Side-chain choices for a nanobody against a zinc ribbon protein

The binding site on this putative zinc ribbon domain-containing protein from Flavobacterium posed a mixed chemical problem. Greasy methionines and leucines lay among charged and polar groups on helices and loops, so a binder had to cover nonpolar surface without stranding polar atoms away from water.

Target sequence: MENKILCQSCGMPLDTEAVKGTEKNGLKNNEYCKYCYENGAFKDSNMNLDEMRNNVKNQMKKLELHENAIQKAVNILPMLKRWKS

Starting nanobody: QVQLVESGGGLVQPGGSLRLSCAASGFTISNYEMIWVRQAPGKGPEWIAYIWDDEINYRDDSTKGRFTISRDNAKNTLYLQMTSLKPEDTALYYCARLSLGFRIKLYRGPGTQVTVSS

Folding the sequences together gives this model.
């Protein structure tokens, strides 16, 4: 079974070891991707949810994807562990 | 290993039809955003149609009535049915899986050539 496990910061699928972030001891992290998390910490600890939303949205616009697809990708972000209150 | 292999391309006359197939292995296509892209000679890549969360989207009206995206989950295969083909449709066609997040990653196949010529 290939359940889709997502980075709990940005939604990136964690489907290979190479995309996973790292703990301080170098072990792979199974909750966050390498673009968000390395050496046991978030790479941009001051980023807020709106900034993450804008990042994802802007990248999808560069591919000219439709607004409904953009909204679906952005709408999962508040549900991720990093952004829950 | 994520792998996509396209087939079904070839030489066809204007007005003709082709059905492209994209066989996926290493992942279940129904769990991911799947897209058909074409690249004509001397042009950048252009997405045509995608399936996202069981919704189907087409890029524009020029292909919407002529091209149909579908998938067969039992065969783990994505399809593009093309009809009323025009010389302007000549391109390398490939399928891809999108991985969206802080970065966008596209896992694509090598593509299959479609040539529409009199």
């Amino acid at each position: 079974m290939e359940n889709k496990i997502l980075c709990q910061s940005c939604g990136m699928p964690l489907d290979t070891e190479a995309v996973k972030g790292t703990e301080k001891n170098g072990l792979k992290n199974n909750e966050y991707c390498k673009y968000c998390y390395e050496n046991g910490a978030f790479k941009d600890s001051n980023m807020n949810l709106d900034e993450m939303r804008n990042n994802v949205k802007n990248q999808m616009k560069k591919l000219e994807l439709h607004e409904n697809a953009i909204q679906k990708a952005v709408n999962i972000l508040p549900m991720l562990k990093r952004w829950k209150s | 290993q994520v792998q996509l292999v396209e087939s079904g391309g070839g030489l066809v006359q204007p007005g003709g039809s082709l059905r492209l197939s994209c066989a996926a292995s290493g992942f279940t296509i129904s769990n991911y955003e799947m897209i058909w892209v074409r690249q004509a000679p001397g042009k950048g890549p252009e997405w045509i149609a995608y399936i996202w969360d069981d919704e189907i989207n087409y890029r524009d009206d020029s292909t919407k009535g002529r091209f149909t995206i579908s998938r067969d989950n039992a065969k783990n295969t994505l399809y593009l049915q093309m009809t009323s083909l025009k010389p302007e449709d000549t391109a390398l066609y490939y399928c891809a899986r999108l991985s969206l997040g802080f970065r966008i990653k596209l896992y694509r196949g090598p593509g299959t050539q479609v040539t529409v010529s009199s």

Residues are numbered sequentially along each chain, without an antibody numbering scheme. All structures and binding outcomes were computed, and none was measured. Each design was made from the running best, initially the starting nanobody, and compared with it.

The sequence containing N31Y/D53R/G101F was predicted to bind the target far more loosely. Binder Asn31 had hydrogen-bonded to the backbone of target Glu2, Asp53 had paired with target Lys72, and Gly101 had grazed the target around Gly11 and Val56. Charge repulsion or crowding by phenylalanine was plausible, but no reliable pose emerged to distinguish them.

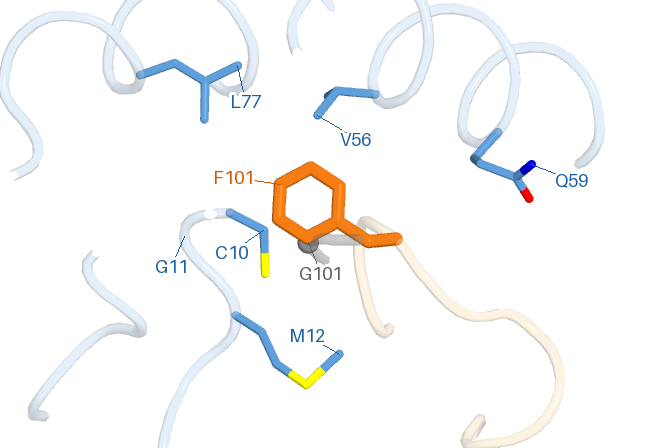
G101F near target Cys10, Gly11, Met12, Val56 and Gln59, with the old residue gray, the new one orange and target residues blue. In every panel, a dashed line is a polar contact in that particular model; the text goes by what most predictions agree on, which may be fewer bonds.

With Y50P/D53W/Y58D, the binder's predicted hold on the target loosened greatly. These CDR2 changes removed the Tyr50 ring from target Leu65 and Ala69, the salt bridge to target Lys72, and a ring near target His66. The variant could not be placed with confidence, leaving the cause unresolved.

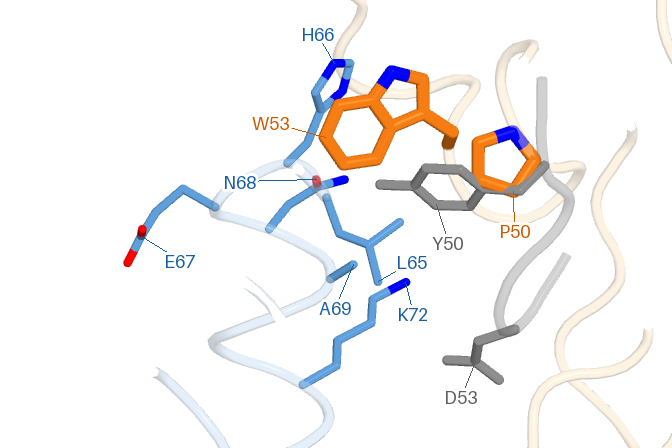
D53W and Y50P laid onto the earlier pose, near target Leu65, His66, Ala69 and Lys72.

N57Y/I104L/K105P was computed to be strongly unfavorable for binding. Binder Asn57 had hydrogen-bonded to target His66, Ile104 had rested on target Gln59, Met60 and Leu63, and Lys105 had made only glancing contact. Proline may have distorted CDR3, although the new pose was too uncertain to tell.

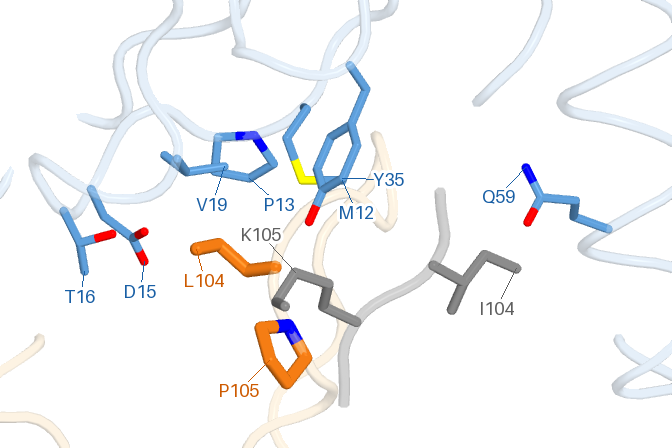
I104L and K105P laid onto the earlier pose, near target Met12, Tyr35 and Gln59.

The modelled interaction between the target and the N31K/L98Y/R103S variant suffered badly. The changes replaced the binder's hydrogen-bonding Asn31, enlarged Leu98 beside target Leu65, and shortened Arg103, which had lain against target Tyr35. Without a dependable structure, no single change could be blamed.

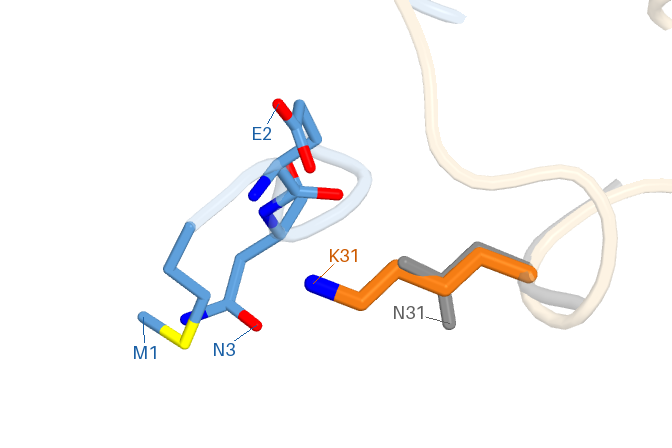
N31K laid onto the earlier pose, near target Met1, Glu2 and Asn3.

The binder bearing Y32R/W52M/I104M was predicted to engage the target less tightly than the running best did. In CDR1, Arg32 traded packing on target Lys4 and Pro13 for a salt bridge to Asp15. Binder Met52 kept target Met60 and Ala69 but lost Lys72 and Ala73, while binder Met104 kept isoleucine's partners. The new charge pair apparently did not repay the lost packing.

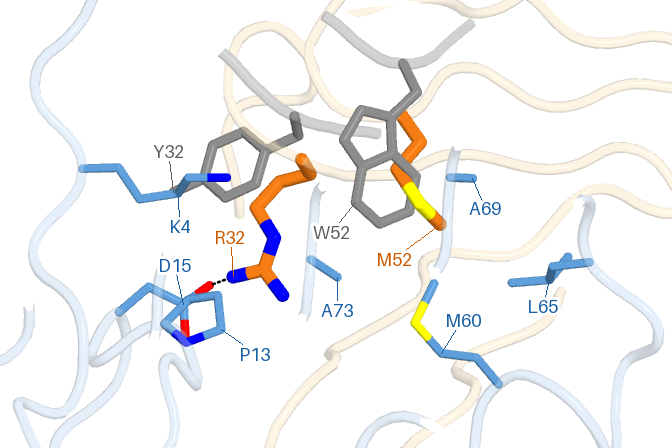
W52M and Y32R with target Lys4, Pro13, Asp15, Met60 and Ala69.

The sequence containing W52Y/N57Y/L106M was predicted to bind more tightly and became the running best. In CDR2, Tyr57 replaced a hydrogen bond to target His66 with packing across His66, Asn68 and Ala69. Binder Tyr52 retained only target Lys72, and binder position 106 had no lasting contact before or after. The broad face of Tyr57 offered a likely explanation, though its contribution was not isolated.

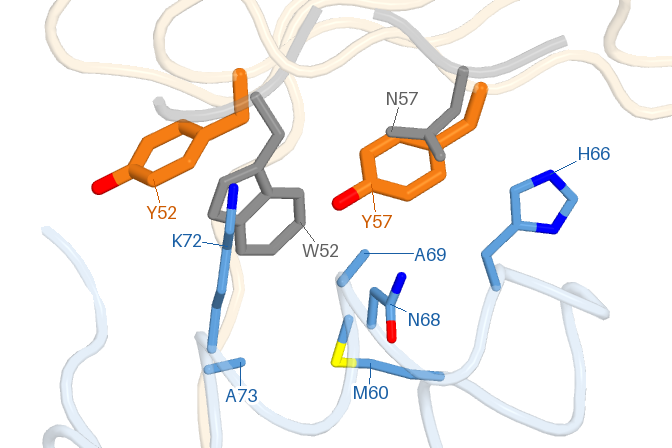
W52Y and N57Y with target Met60, His66, Asn68, Ala69 and Lys72.

With Y52W/R59Y/R103K, the computed hold on the target loosened. Binder Tyr59 gave up arginine's salt bridge to target Glu64, while Lys103 stayed against target Tyr35. Binder Trp52 reached target Ala69 as well as Lys72, but neighboring binder Tyr57 lost its packing. Either the missing charge or competition between the rings could have mattered.

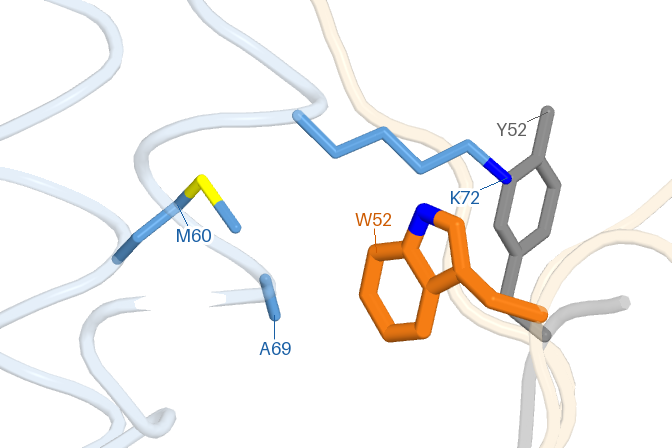
Y52W with target Met60, Ala69 and Lys72.

E33L/F102I/I104L was predicted to be favorable for binding, and all three changes were carried forward. Binder Glu33, paired with target Lys4 at the start, no longer had a steady partner, and Leu33 just brushed target Leu65. In CDR3, Ile102 kept target Cys10, Tyr35, Cys36 and Met52 but lost Met47 and Asn55, and binder Leu104 lost target Met60. Binder Tyr50 gained a hydrogen bond to target His66, but overall the contacts did not clearly explain the gain.

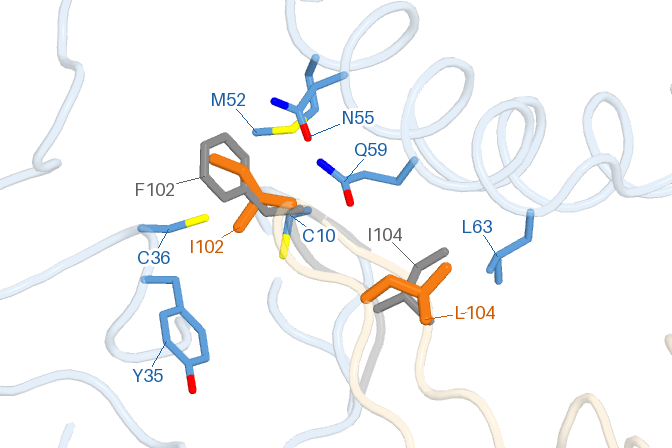
F102I and I104L with target Cys10, Tyr35, Met52, Gln59 and Leu63.

The predicted interaction between the target and the Y32N/Y52E/I102M variant suffered greatly. Binder Tyr32 had covered target Pro13 and hydrogen-bonded to Asp15, while binder Tyr52 had settled on target Ala69, Lys72 and Ala73. Their replacements hardly reached the target. Binder Met102 added contact with target Met47, suggesting that the damage came from the missing rings.

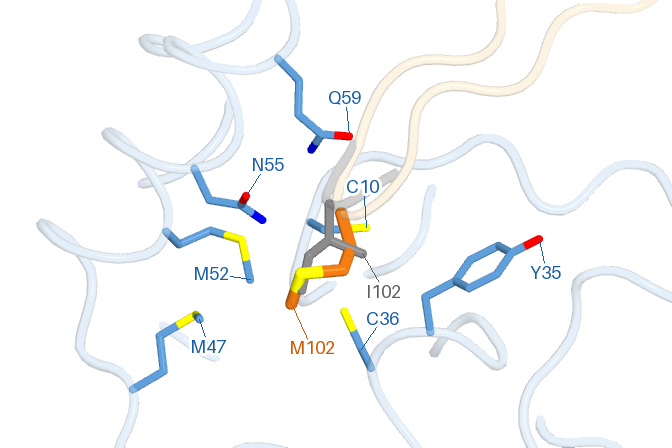
I102M with target Cys10, Tyr35, Cys36, Met47 and Met52.

The binder bearing I102F was expected to engage the target about as tightly as the running best did, and Ile102 stayed. Phenylalanine added packing on target Met47 and Asn55, and its backbone hydrogen-bonded to target Asn55 and Gln59. This pocket seemed content with either hydrophobic residue, so extra contacts did not guarantee a better design.

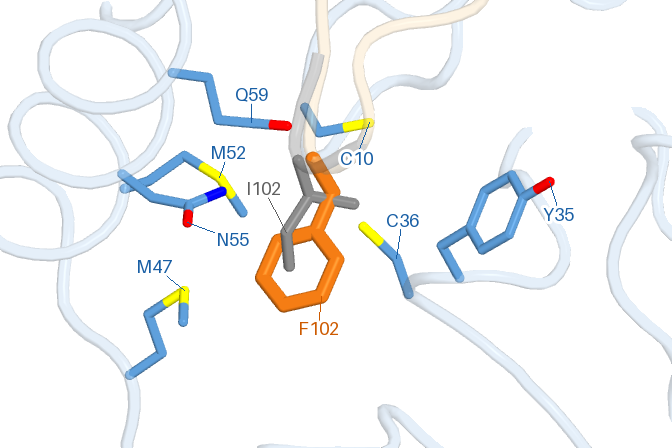
I102F with target Cys10, Tyr35, Met47, Asn55 and Gln59.

The sequence containing L104I was predicted to bind far more tightly and became the running best. Restoring the starting isoleucine in CDR3 recovered contact with target Met60 while keeping Gln59 and Leu63. Leucine and isoleucine are the same size, but isoleucine branches nearer the backbone, a shape that probably fitted this helix better. The earlier gain from E33L/F102I/I104L had thus likely come despite its change at 104.

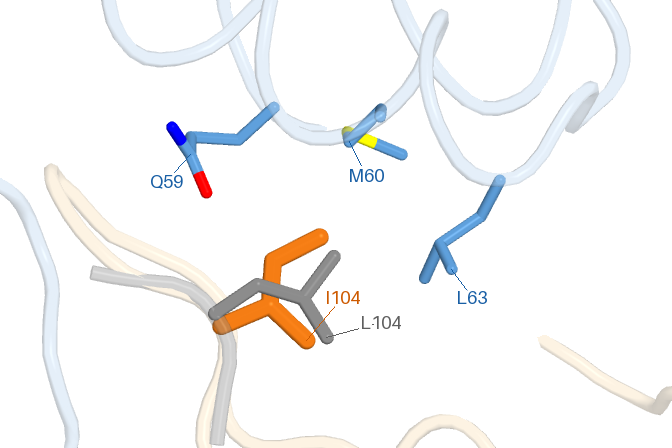
L104I with target Gln59, Met60 and Leu63.

With Y52L/K105R/Y107R, the modelled hold on the target loosened. Binder Leu52 kept target Ala69 but lost Lys72 and Ala73. In CDR3, Arg105 gained packing on target Met12 and Val19 and a salt bridge to Asp15, while binder Arg107 lost tyrosine's faint contacts. Again, an added charge pair seemed unable to offset a lost ring.

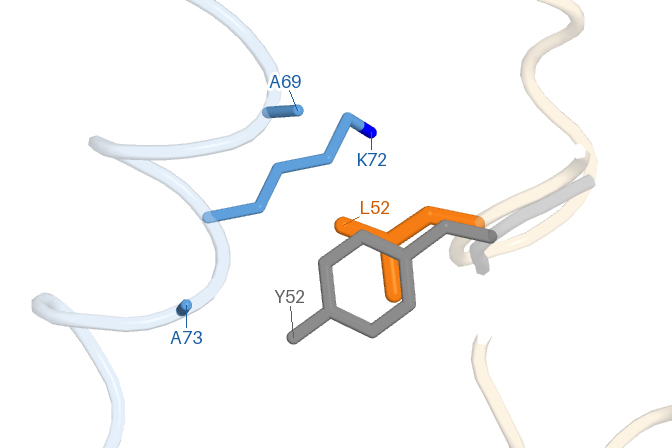
Y52L with target Ala69, Lys72 and Ala73.

Y50K was computed to be unfavorable for binding. Binder Tyr50 had lain against target Leu65, His66 and Ala69, hydrogen-bonding to both the backbone and side chain of His66. Lysine instead bonded to the backbone of target Leu63, and the binder's framework Trp47 lost its own bond there along with its packing. A flexible, charged chain appeared to unsettle a patch suited to aromatic rings.

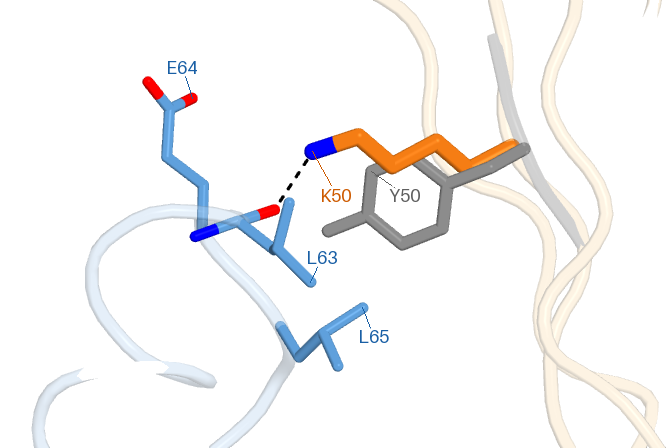
Y50K near target Leu63, Glu64 and Leu65, with the old binder laid onto the new pose.

The predicted interaction between the target and the Y52G variant suffered severely. Glycine left nothing to cover target Ala69, Lys72 and Ala73, and binder Trp47, Tyr57 and Tyr58 also lost contacts. This single change suggested that Tyr52 both covered the helix and steadied its neighbors, although glycine's flexibility may have added to the cost.

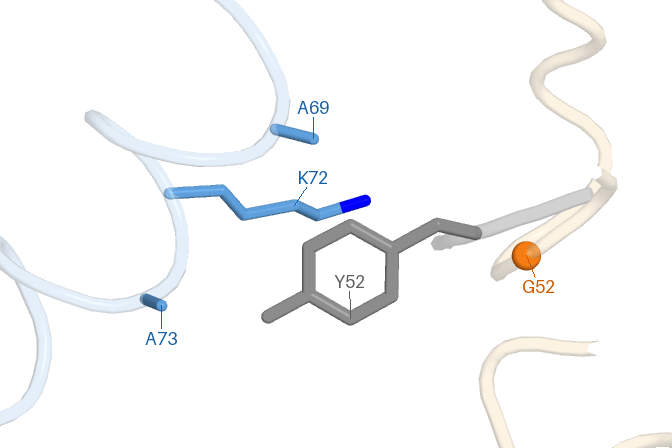
Y52G with target Ala69, Lys72 and Ala73.

The binder bearing Y57N/Y58P/S99P was predicted to engage the target less tightly than the running best did. Binder Asn57 offered a hydrogen bond to target His66 in place of tyrosine's broad packing. Binder Pro58, lacking an amide hydrogen, lost the backbone bond to that histidine, and Pro99 in CDR3 only skimmed target Pro13, where serine had packed. The salt bridge from binder Arg97 to target Asp15 also vanished, so the cost may have been shared.

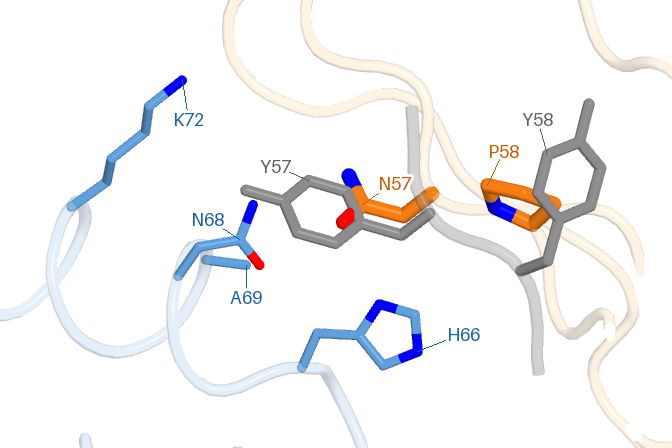
Y57N and Y58P with target His66, Asn68, Ala69 and Lys72.

The sequence containing Y50R was predicted to bind far more loosely. Like lysine, binder Arg50 abandoned tyrosine's contacts around target His66 for the backbone of Leu63, and binder Trp47 again lost its hydrogen bond there. Both substitutions implied that a long, positive side chain was a poor substitute for this ring.

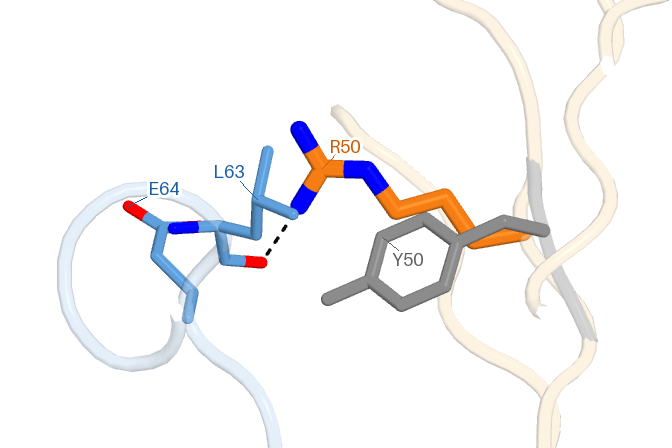
Y50R near target Leu63 and Glu64, with the old binder laid onto the new pose.

With Y57W/L98I/R103Y, the computed hold on the target loosened sharply. Binder Trp57 still touched target His66 and Asn68 but lost Ala69 and the hydrogen bond to Asn68. In CDR3, Ile98 made firmer contact with target Leu63, and Tyr103 stayed on target Tyr35. Binder Trp47, Tyr50 and Tyr52 all shed packing, perhaps because the larger ring disturbed their arrangement, though the changes were not tested separately.

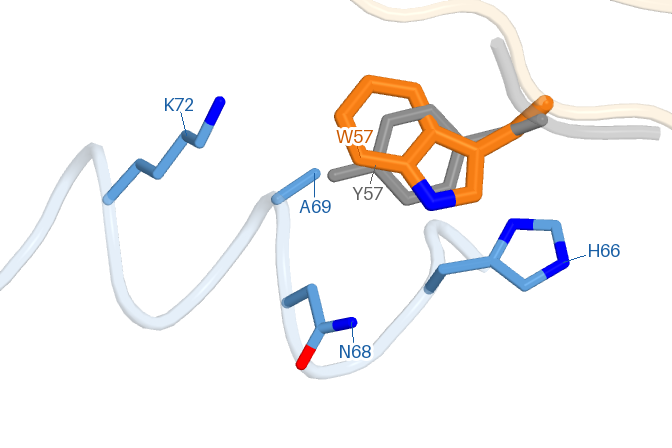
Y57W with target His66, Asn68, Ala69 and Lys72.

T28K/Y32D/R103Y was predicted to be unfavorable for binding. Binder Lys28 lost threonine's marginal contact with target Glu2, and binder Tyr103 preserved packing on target Tyr35. In CDR1, Asp32 formed a salt bridge to target Lys4 but left target Pro13 and placed a negative charge beside target Asp15. A hydrogen bond had probably been exchanged for repulsion.

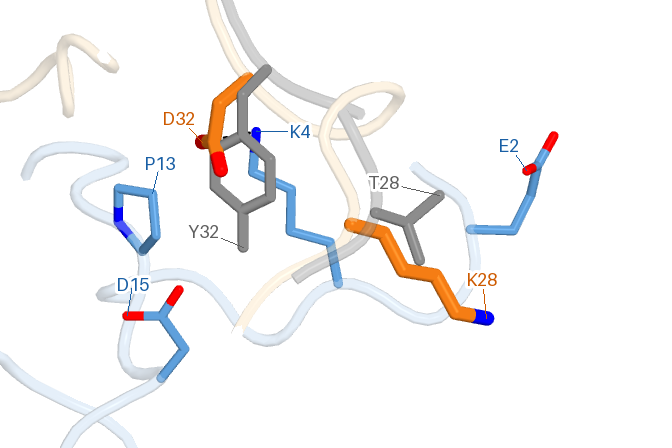
Y32D and T28K with target Glu2, Lys4, Pro13 and Asp15.

The best design overall was the one produced by L104I, which differed from the start by E33L/W52Y/N57Y/F102I/L106M. It was predicted to bind far better than the starting nanobody, with a confidently modelled interface.

Final sequence: QVQLVESGGGLVQPGGSLRLSCAASGFTISNYLMIWVRQAPGKGPEWIAYIYDDEIYYRDDSTKGRFTISRDNAKNTLYLQMTSLKPEDTALYYCARLSLGIRIKMYRGPGTQVTVSS

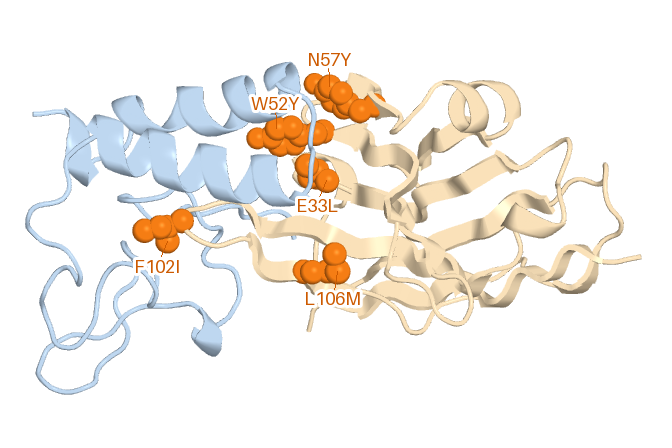
The final complex, with the target pale blue, the binder pale orange and side chains that differ from the start as orange spheres.

Taken together, the predictions favored an aromatic surface against the target stretch from Leu63 to Ala73, supplied by binder Trp47, Tyr50, Tyr52 and Tyr57. Single changes supported Tyr50 and Tyr52, whereas the case for Tyr57 rested on combined changes and that for Trp47 on contacts alone. In CDR3, they favored isoleucine over leucine at 104, against target Gln59, Met60 and Leu63, and accepted isoleucine or phenylalanine at 102, beside target Cys10, Tyr35 and Met52.

Around these patches, the preferred design kept binder Tyr32 on target Pro13 and Asp15, with salt bridges from binder Asp53, Arg59 and Arg97 to target Lys72, Glu64 and Asp15, respectively. Binder Leu33 and Met106 were carried along without separate evidence of benefit. The predictions disfavored positive side chains at binder position 50 and loss of the ring at 52. Less directly, they argued against replacing Tyr32, putting prolines into the binding loops, and giving up fitted packing for a new salt bridge.